# Fitting a nanobody to a Gimesia transcriptional repressor

The site on this transcriptional repressor from Gimesia posed a mixed chemical problem: exposed backbone needed hydrogen-bond partners, while acidic and basic side chains lay beside nonpolar ones. All structures and binding outcomes here are predictions, with no measurements behind them.

Target sequence: MIRRNRSYLEEFAIRIREHNLFKATRERLLIVRHIHEQYRQRESFTGVDVAESIKVATPRRVSLSTVYRTLRCLVEVELLDRLEQEPSSQSDPPLILYCLPVAWRD

Starting nanobody: EVQLVESGGGLVQPGRSLTLSCAASGFTDGTGDMGWYRQAPGKQRELVAAIAGRVTAYADSVKGRFTISRDNAKNSIYLQMNSLRPEDTALYYCARSFRSDGYRYLVWGQGTQVTVSS

Folding the sequences together gives this model.
Amino acid sequence: MIRRNRSYLEEFAIRIREHNLFKATRERLLIVRHIHEQYRQRESFTGVDVAESIKVATPRRVSLSTVYRTLRCLVEVELLDRLEQEPSSQSDPPLILYCLPVAWRD
Amino acid sequence: EVQLVESGGGLVQPGRSLTLSCAASGFTDGTGDMGWYRQAPGKQRELVAAIAGRVTAYADSVKGRFTISRDNAKNSIYLQMNSLRPEDTALYYCARSFRSDGYRYLVWGQGTQVTVSS
């Protein structure tokens, strides 16, 4: 178990203010909390993973565009890392992988 | 180009102290999150401690005994390890987030061995 002096959600709220970004909506806060709770022990995950798992985690409908905007916001405030990947083939679509930063992984 | 260099590992007796250092160089993205992981033979790599601005994280197994700190002027982090136990024996790795070309990814050091044995 990893112990932290503040939650991922608390740090997100502080950082969006520090970066002069819009106040987080209720939907964005649900997504942020979900990401840490669901993926803190994972090596990596995709935006599709988040979109699918959030539907199971909350009765509230959350749009795909809100999920992707939230992921971009987390990367901008340095609470999420985007993994560099090499193309597997010319026919494969690009896959964006994310992981939690060092301080937020278990 | 970017580099993390760990130092300070060694062989120590149980109950003794050791300080690990990790010097970062070549990073152009300001202050990135940094931390210490460890891996014992036959086990998965695990987070030991991490520091990101005002946030610190510690594994329960080391909280109260280990302290992470950062010196931004030297681009370095440290792990003060007190009251060492045989189960702390592992290869200790420094890790840092890095942003390049629109992506953020982890950079790892080569590791420094800590062995706690009578």

Numbering runs sequentially along each chain, not by an antibody scheme. Each nanobody mutant was compared with the parent sequence, the best design up to that point.

## T56L and D101G

T56 in CDR2 hydrogen-bonded through its backbone to target N5, while D101 in CDR3 had no stable partner. The predicted effect of T56L with D101G was positive, and both were kept. L56 made the same bonds and G101 made none, so the contacts left the gain unexplained.

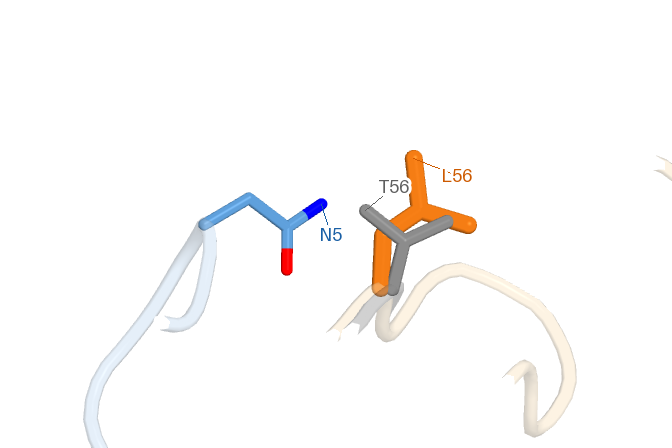
T56L beside target N5, with the old side chain gray, the new one orange and the target blue. Only one of the repeated predictions is pictured each time, with dashes for its possible hydrogen bonds; the text counts only contacts that most of the models share.

## D29I, L56T and S100R

L56T restored threonine opposite target N5, while D29I (CDR1) and S100R (CDR3) altered residues without lasting contacts. This mutant scored below the parent sequence and was dropped. The bonds to N5 persisted, but framework L47 and D60 lost their packing against target I2 and R3, possibly explaining the decline.

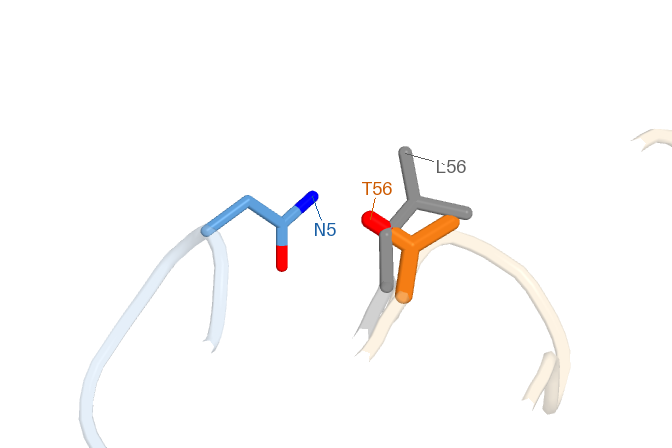
L56T beside target N5.

## R104Y

R104 in CDR3 formed a salt bridge with target D81. Tyrosine left the score essentially unchanged, so arginine stayed. The ring lay against target D81, L83 and C99, and its backbone bonded to target R82. This packing, with a new bridge from binder R99 to D81, may have offset the lost charge.

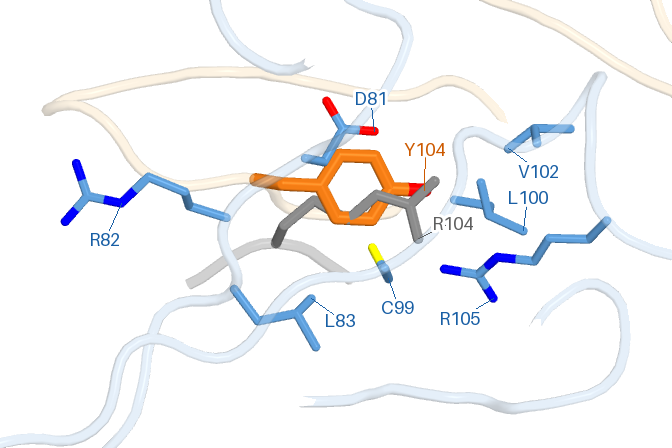
R104Y among target D81, R82, L83 and C99.

## A52Q

A52 in CDR2 only grazed target R15 and A103. With glutamine the modelled interface improved, and the change was kept. Q52 hydrogen-bonded to target R15, W104 and the backbone of E78. Its longer side chain, both donor and acceptor, probably satisfied polar groups beyond alanine's reach. Binder D33 also gained a bond to the backbone of target V102.

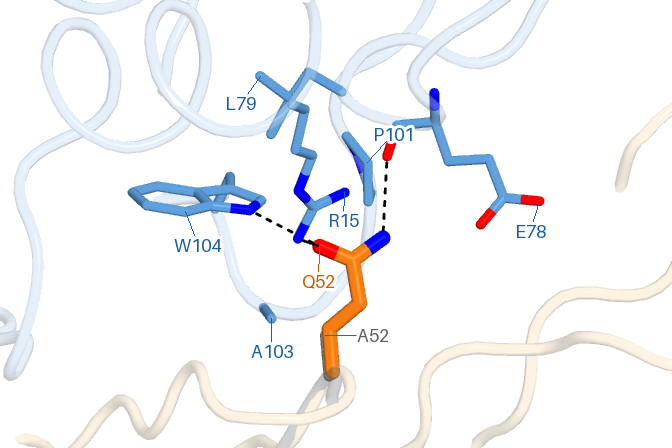
A52Q among target R15, E78 and W104.

## D29I, R54D and L56T

R54 in CDR2 bridged to target E11 and E18 but lay near the like charges of target R6 and R15. R54D reversed its charge, accompanied by D29I, outside the interface, and L56T, opposite target N5. The mutant was superior by the score and became the parent sequence.

D54 formed a salt bridge with target R6, although it sat near the acidic E11. The companion changes added no contacts and had appeared in an inferior mutant, so charge reversal was the likeliest cause, though it was never tested alone.

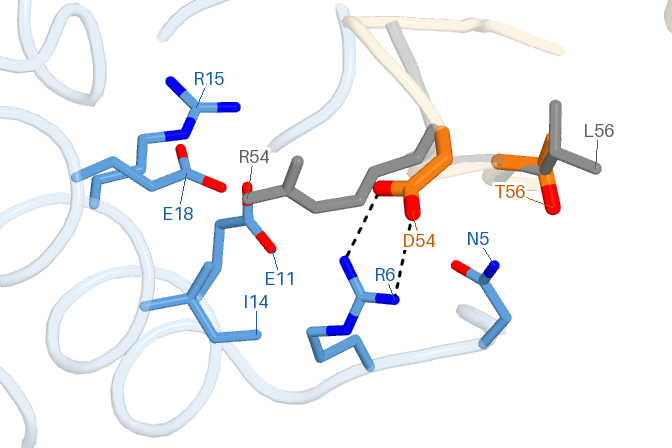
R54D and L56T near target N5, R6, E11 and R15.

## V55Y

V55 in CDR2 nestled against target E11 and W104. The tyrosine mutant scored far below the parent sequence and was discarded. No reliable binding arrangement emerged; perhaps the ring was too large for the space valine filled.

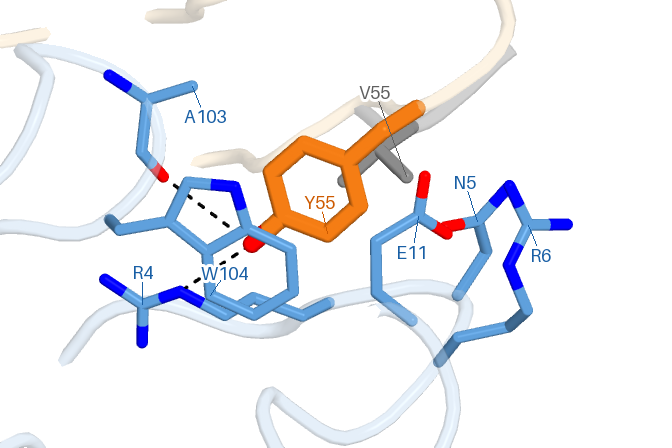
V55Y near target R6, E11 and W104.

## Q52N, G53R and D54R

In CDR2, Q52N shortened the amide reaching target R15, E78 and W104, G53R replaced an unengaged glycine, and D54R removed the acidic partner of target R6. The modelled interface deteriorated sharply, and none was kept.

N52 bonded only to R15. The arginines found target acids (E18 and E78 for R53, E11 and E18 for R54), but R53 pressed against the positive R15. Repulsion and lost bonds plausibly outweighed the new bridges.

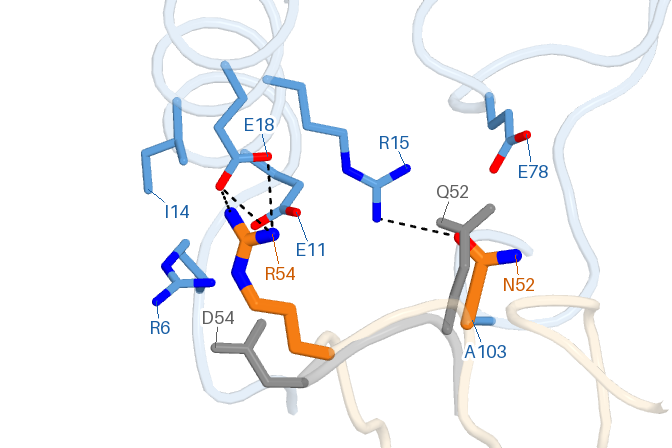
Q52N and D54R near target E11, R15, E18 and E78.

## M34I, A50V and V55S

M34I altered a CDR1 residue that brushed target V102. In CDR2, A50V enlarged a side chain against target V102 and A103, and V55S put a hydroxyl by target E11 and W104. The predicted effect was strongly negative, so the parent sequence stood. Without a dependable model of the complex, crowding at 50 and lost packing at 55 remained conjectures.

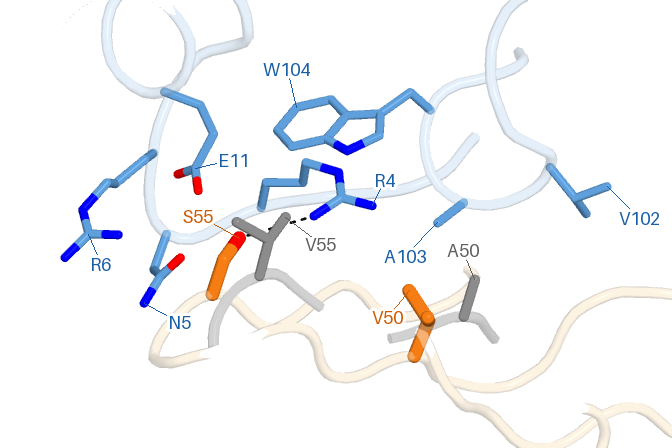
V55S and A50V near target E11, V102, A103 and W104.

## D54H and S97R

D54 paired with target R6, while S97 in CDR3 scarcely reached target D81. Combining D54H and S97R gave a far inferior score, and both were rejected. H54 lost the salt bridge, and R97 met target V102 but approached target R105. Either electrostatic penalty could have contributed.

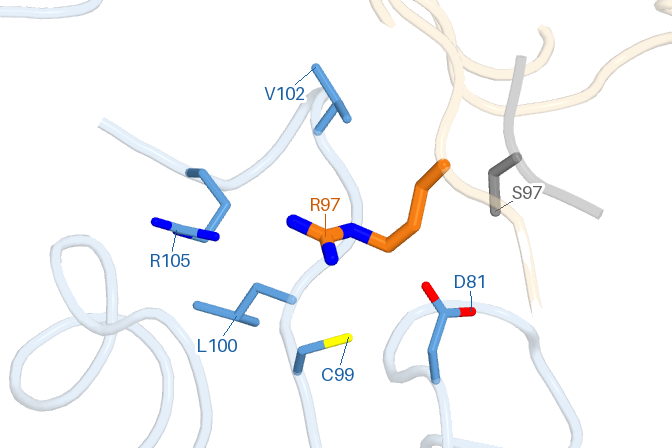
S97R near target D81, V102 and R105.

## A57M and R104F

A57 in CDR2 rested on target R4; binder R104 lay along target D81, L83 and C99, bonding to the backbone of R82. With A57M and R104F, the mutant scored below the parent sequence and was set aside.

M57 spread across target I2, R4 and A103, and F104 touched target C99, V102 and R105. The added nonpolar surface apparently failed to repay the loss of the R82 bond and of binder D54's salt bridge.

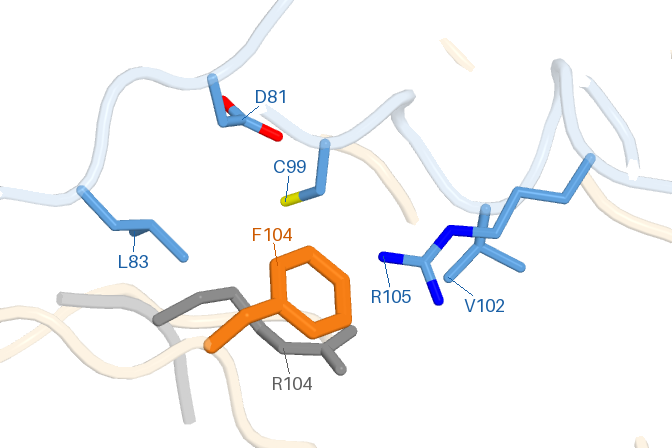
R104F near target C99, V102 and R105, with the old binder laid onto the new pose.

## T56S and R104D

T56S removed a methyl group opposite target N5, and R104D reversed the charge beside target D81. The predicted effect was large and negative, and neither change survived. The nanobody could not be placed with confidence. Repulsion from D81 was one possible cause, and serine's weaker preference for an extended backbone another.

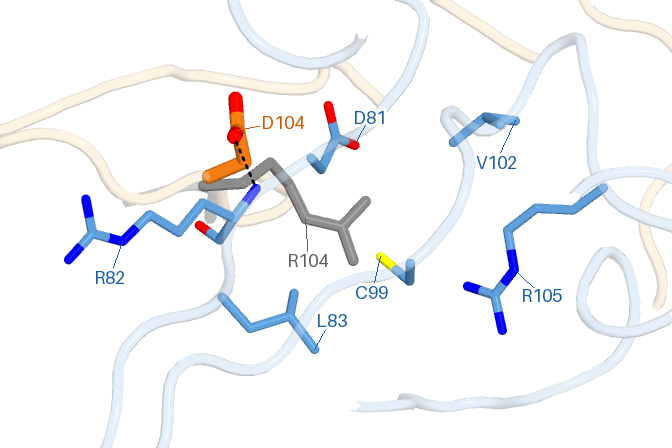
R104D near target D81, R82 and R105.

## I51L and A57Y

In CDR2, I51L reshaped a residue that skimmed target A103, while A57Y enlarged the one against target R4. This pair fell far below the parent sequence and was dropped. No trustworthy complex resulted, so crowding by tyrosine could not be distinguished from a disturbance of CDR2 by leucine.

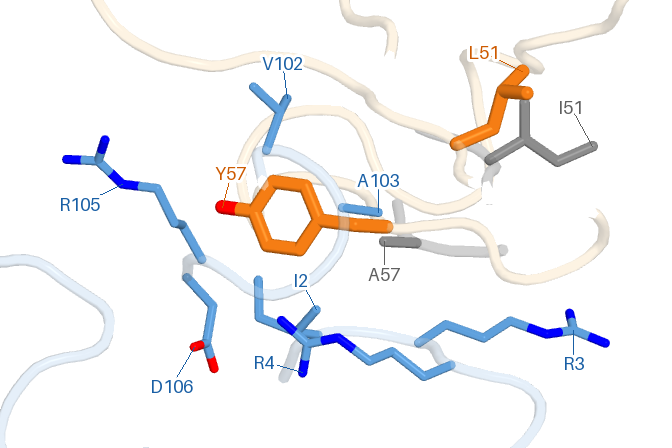
A57Y and I51L near target I2, R4 and A103.

## G35P and R104P

Proline replaced both G35 in CDR1, at the fringe of target V102, and R104, the backbone partner of target R82. The modelled interface deteriorated, leaving the parent sequence in place. P35 packed against V102, but P104 retained only target L83. Proline lacks an amide hydrogen and restricts the backbone, which may explain the lost bond to R82.

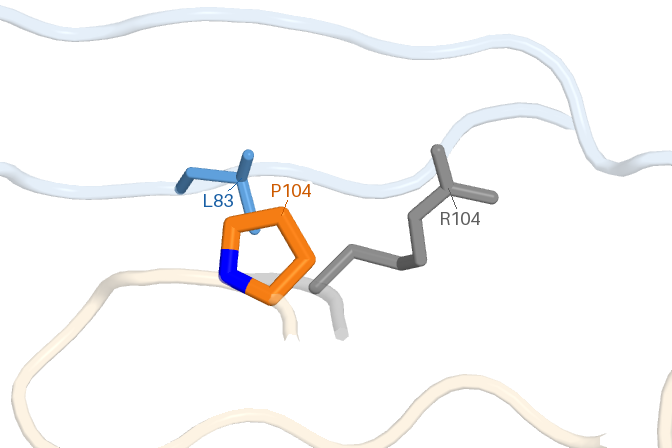
R104P beside target L83, with the old binder laid onto the new pose.

## T56V, A59L and R104K

T56V removed a hydroxyl opposite target N5, A59L enlarged a CDR2 residue bordering target M1 and I2, and R104K conserved the charge by target D81. By the score this mutant was far inferior, and it was rejected. Yet V56 kept its backbone bonds, L59 packed against I2, and K104 bridged to D81. These contacts did not explain so large a decline.

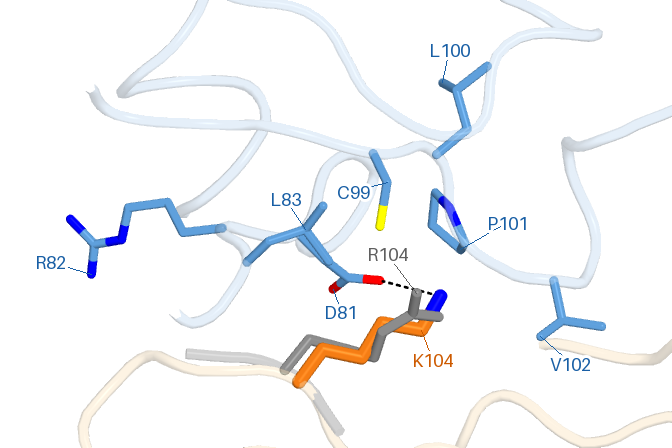
R104K near target D81, R82 and C99.

## D33S and A59G

D33 in CDR1 touched target P101 and V102 and bonded to the backbone of V102 and A103; binder A59 hardly reached target M1 and I2. D33S with A59G had a strongly negative predicted effect and was not retained. S33 kept the hydrogen bonds but lost the packing, while G59 remained marginal. Lost packing or glycine's flexibility may have been responsible.

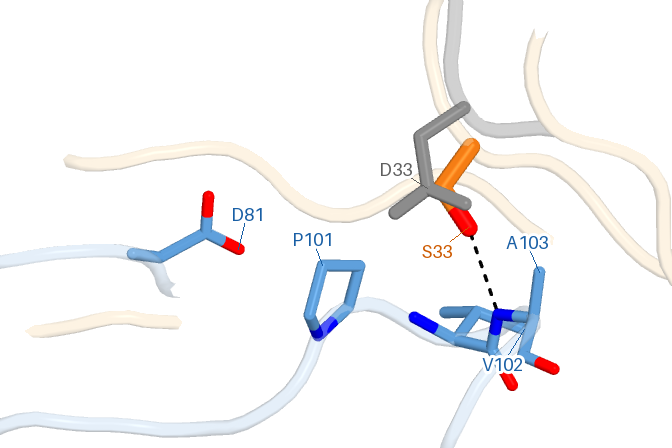
D33S near target D81, P101, V102 and A103.

## M34W and V55W

Tryptophan replaced M34, in light contact with target V102, and V55, seated against target E11 and W104. The modelled interface deteriorated greatly, and the mutant was discarded. W34 had no stable partner, whereas W55 additionally reached target R4, R6 and A103. The nanobody shifted, and its D33 lost hold of target P101 and V102, suggesting that added bulk displaced useful contacts.

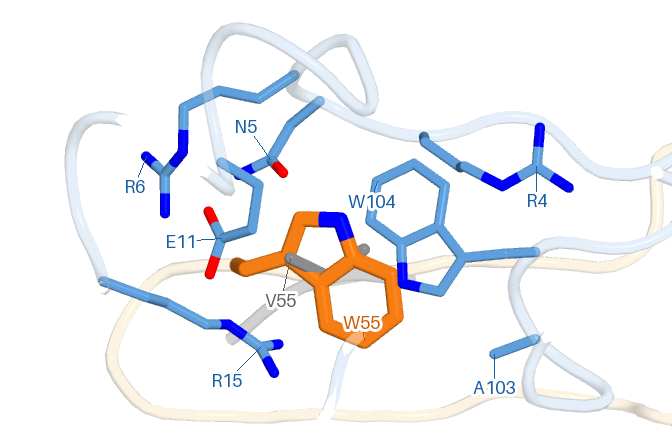
V55W among target R4, R6, E11 and W104.

## The design carrying D29I, A52Q, R54D and D101G

The best design came from the D29I, R54D and L56T mutant. It scored far above the start, with a moderately confident predicted interface.

Final sequence: EVQLVESGGGLVQPGRSLTLSCAASGFTIGTGDMGWYRQAPGKQRELVAAIQGDVTAYADSVKGRFTISRDNAKNSIYLQMNSLRPEDTALYYCARSFRSGGYRYLVWGQGTQVTVSS

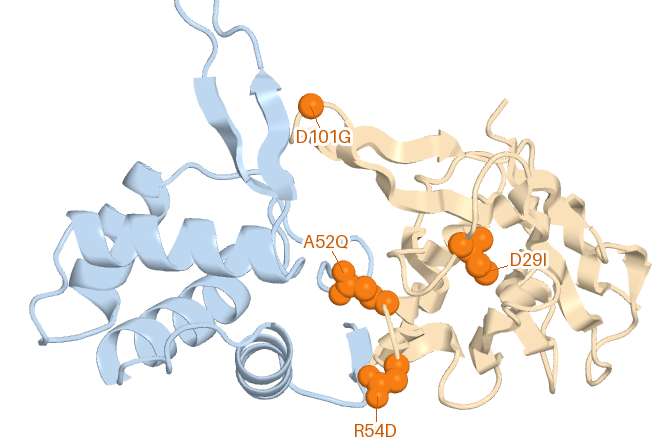
The final complex, with the target pale blue, the binder pale orange and side chains differing from the start as orange spheres.

The predictions favored a binder whose T56, Y58 and D60 paired backbone to backbone with target N5, R3 and M1. The clearest side-chain preference was glutamine at 52, long enough to reach target R15, E78 and W104. Aspartate appeared to suit position 54, facing target R6, and position 33, against target P101 to A103. Compact nonpolar residues at 50, 55 and 57 supplied packing. In CDR3, R99 bridged to target D81 and Y103 lay along target R82 to E84, while position 104 accepted arginine or tyrosine, each preserving the backbone bond to R82.

The predictions disfavored aromatic bulk at binder position 55. Less certainly, because the changes came in groups, they also disfavored serine at 55, larger residues at 50 or 57, replacing A59, aspartate or proline at 104, and added positive charge near the target's arginines.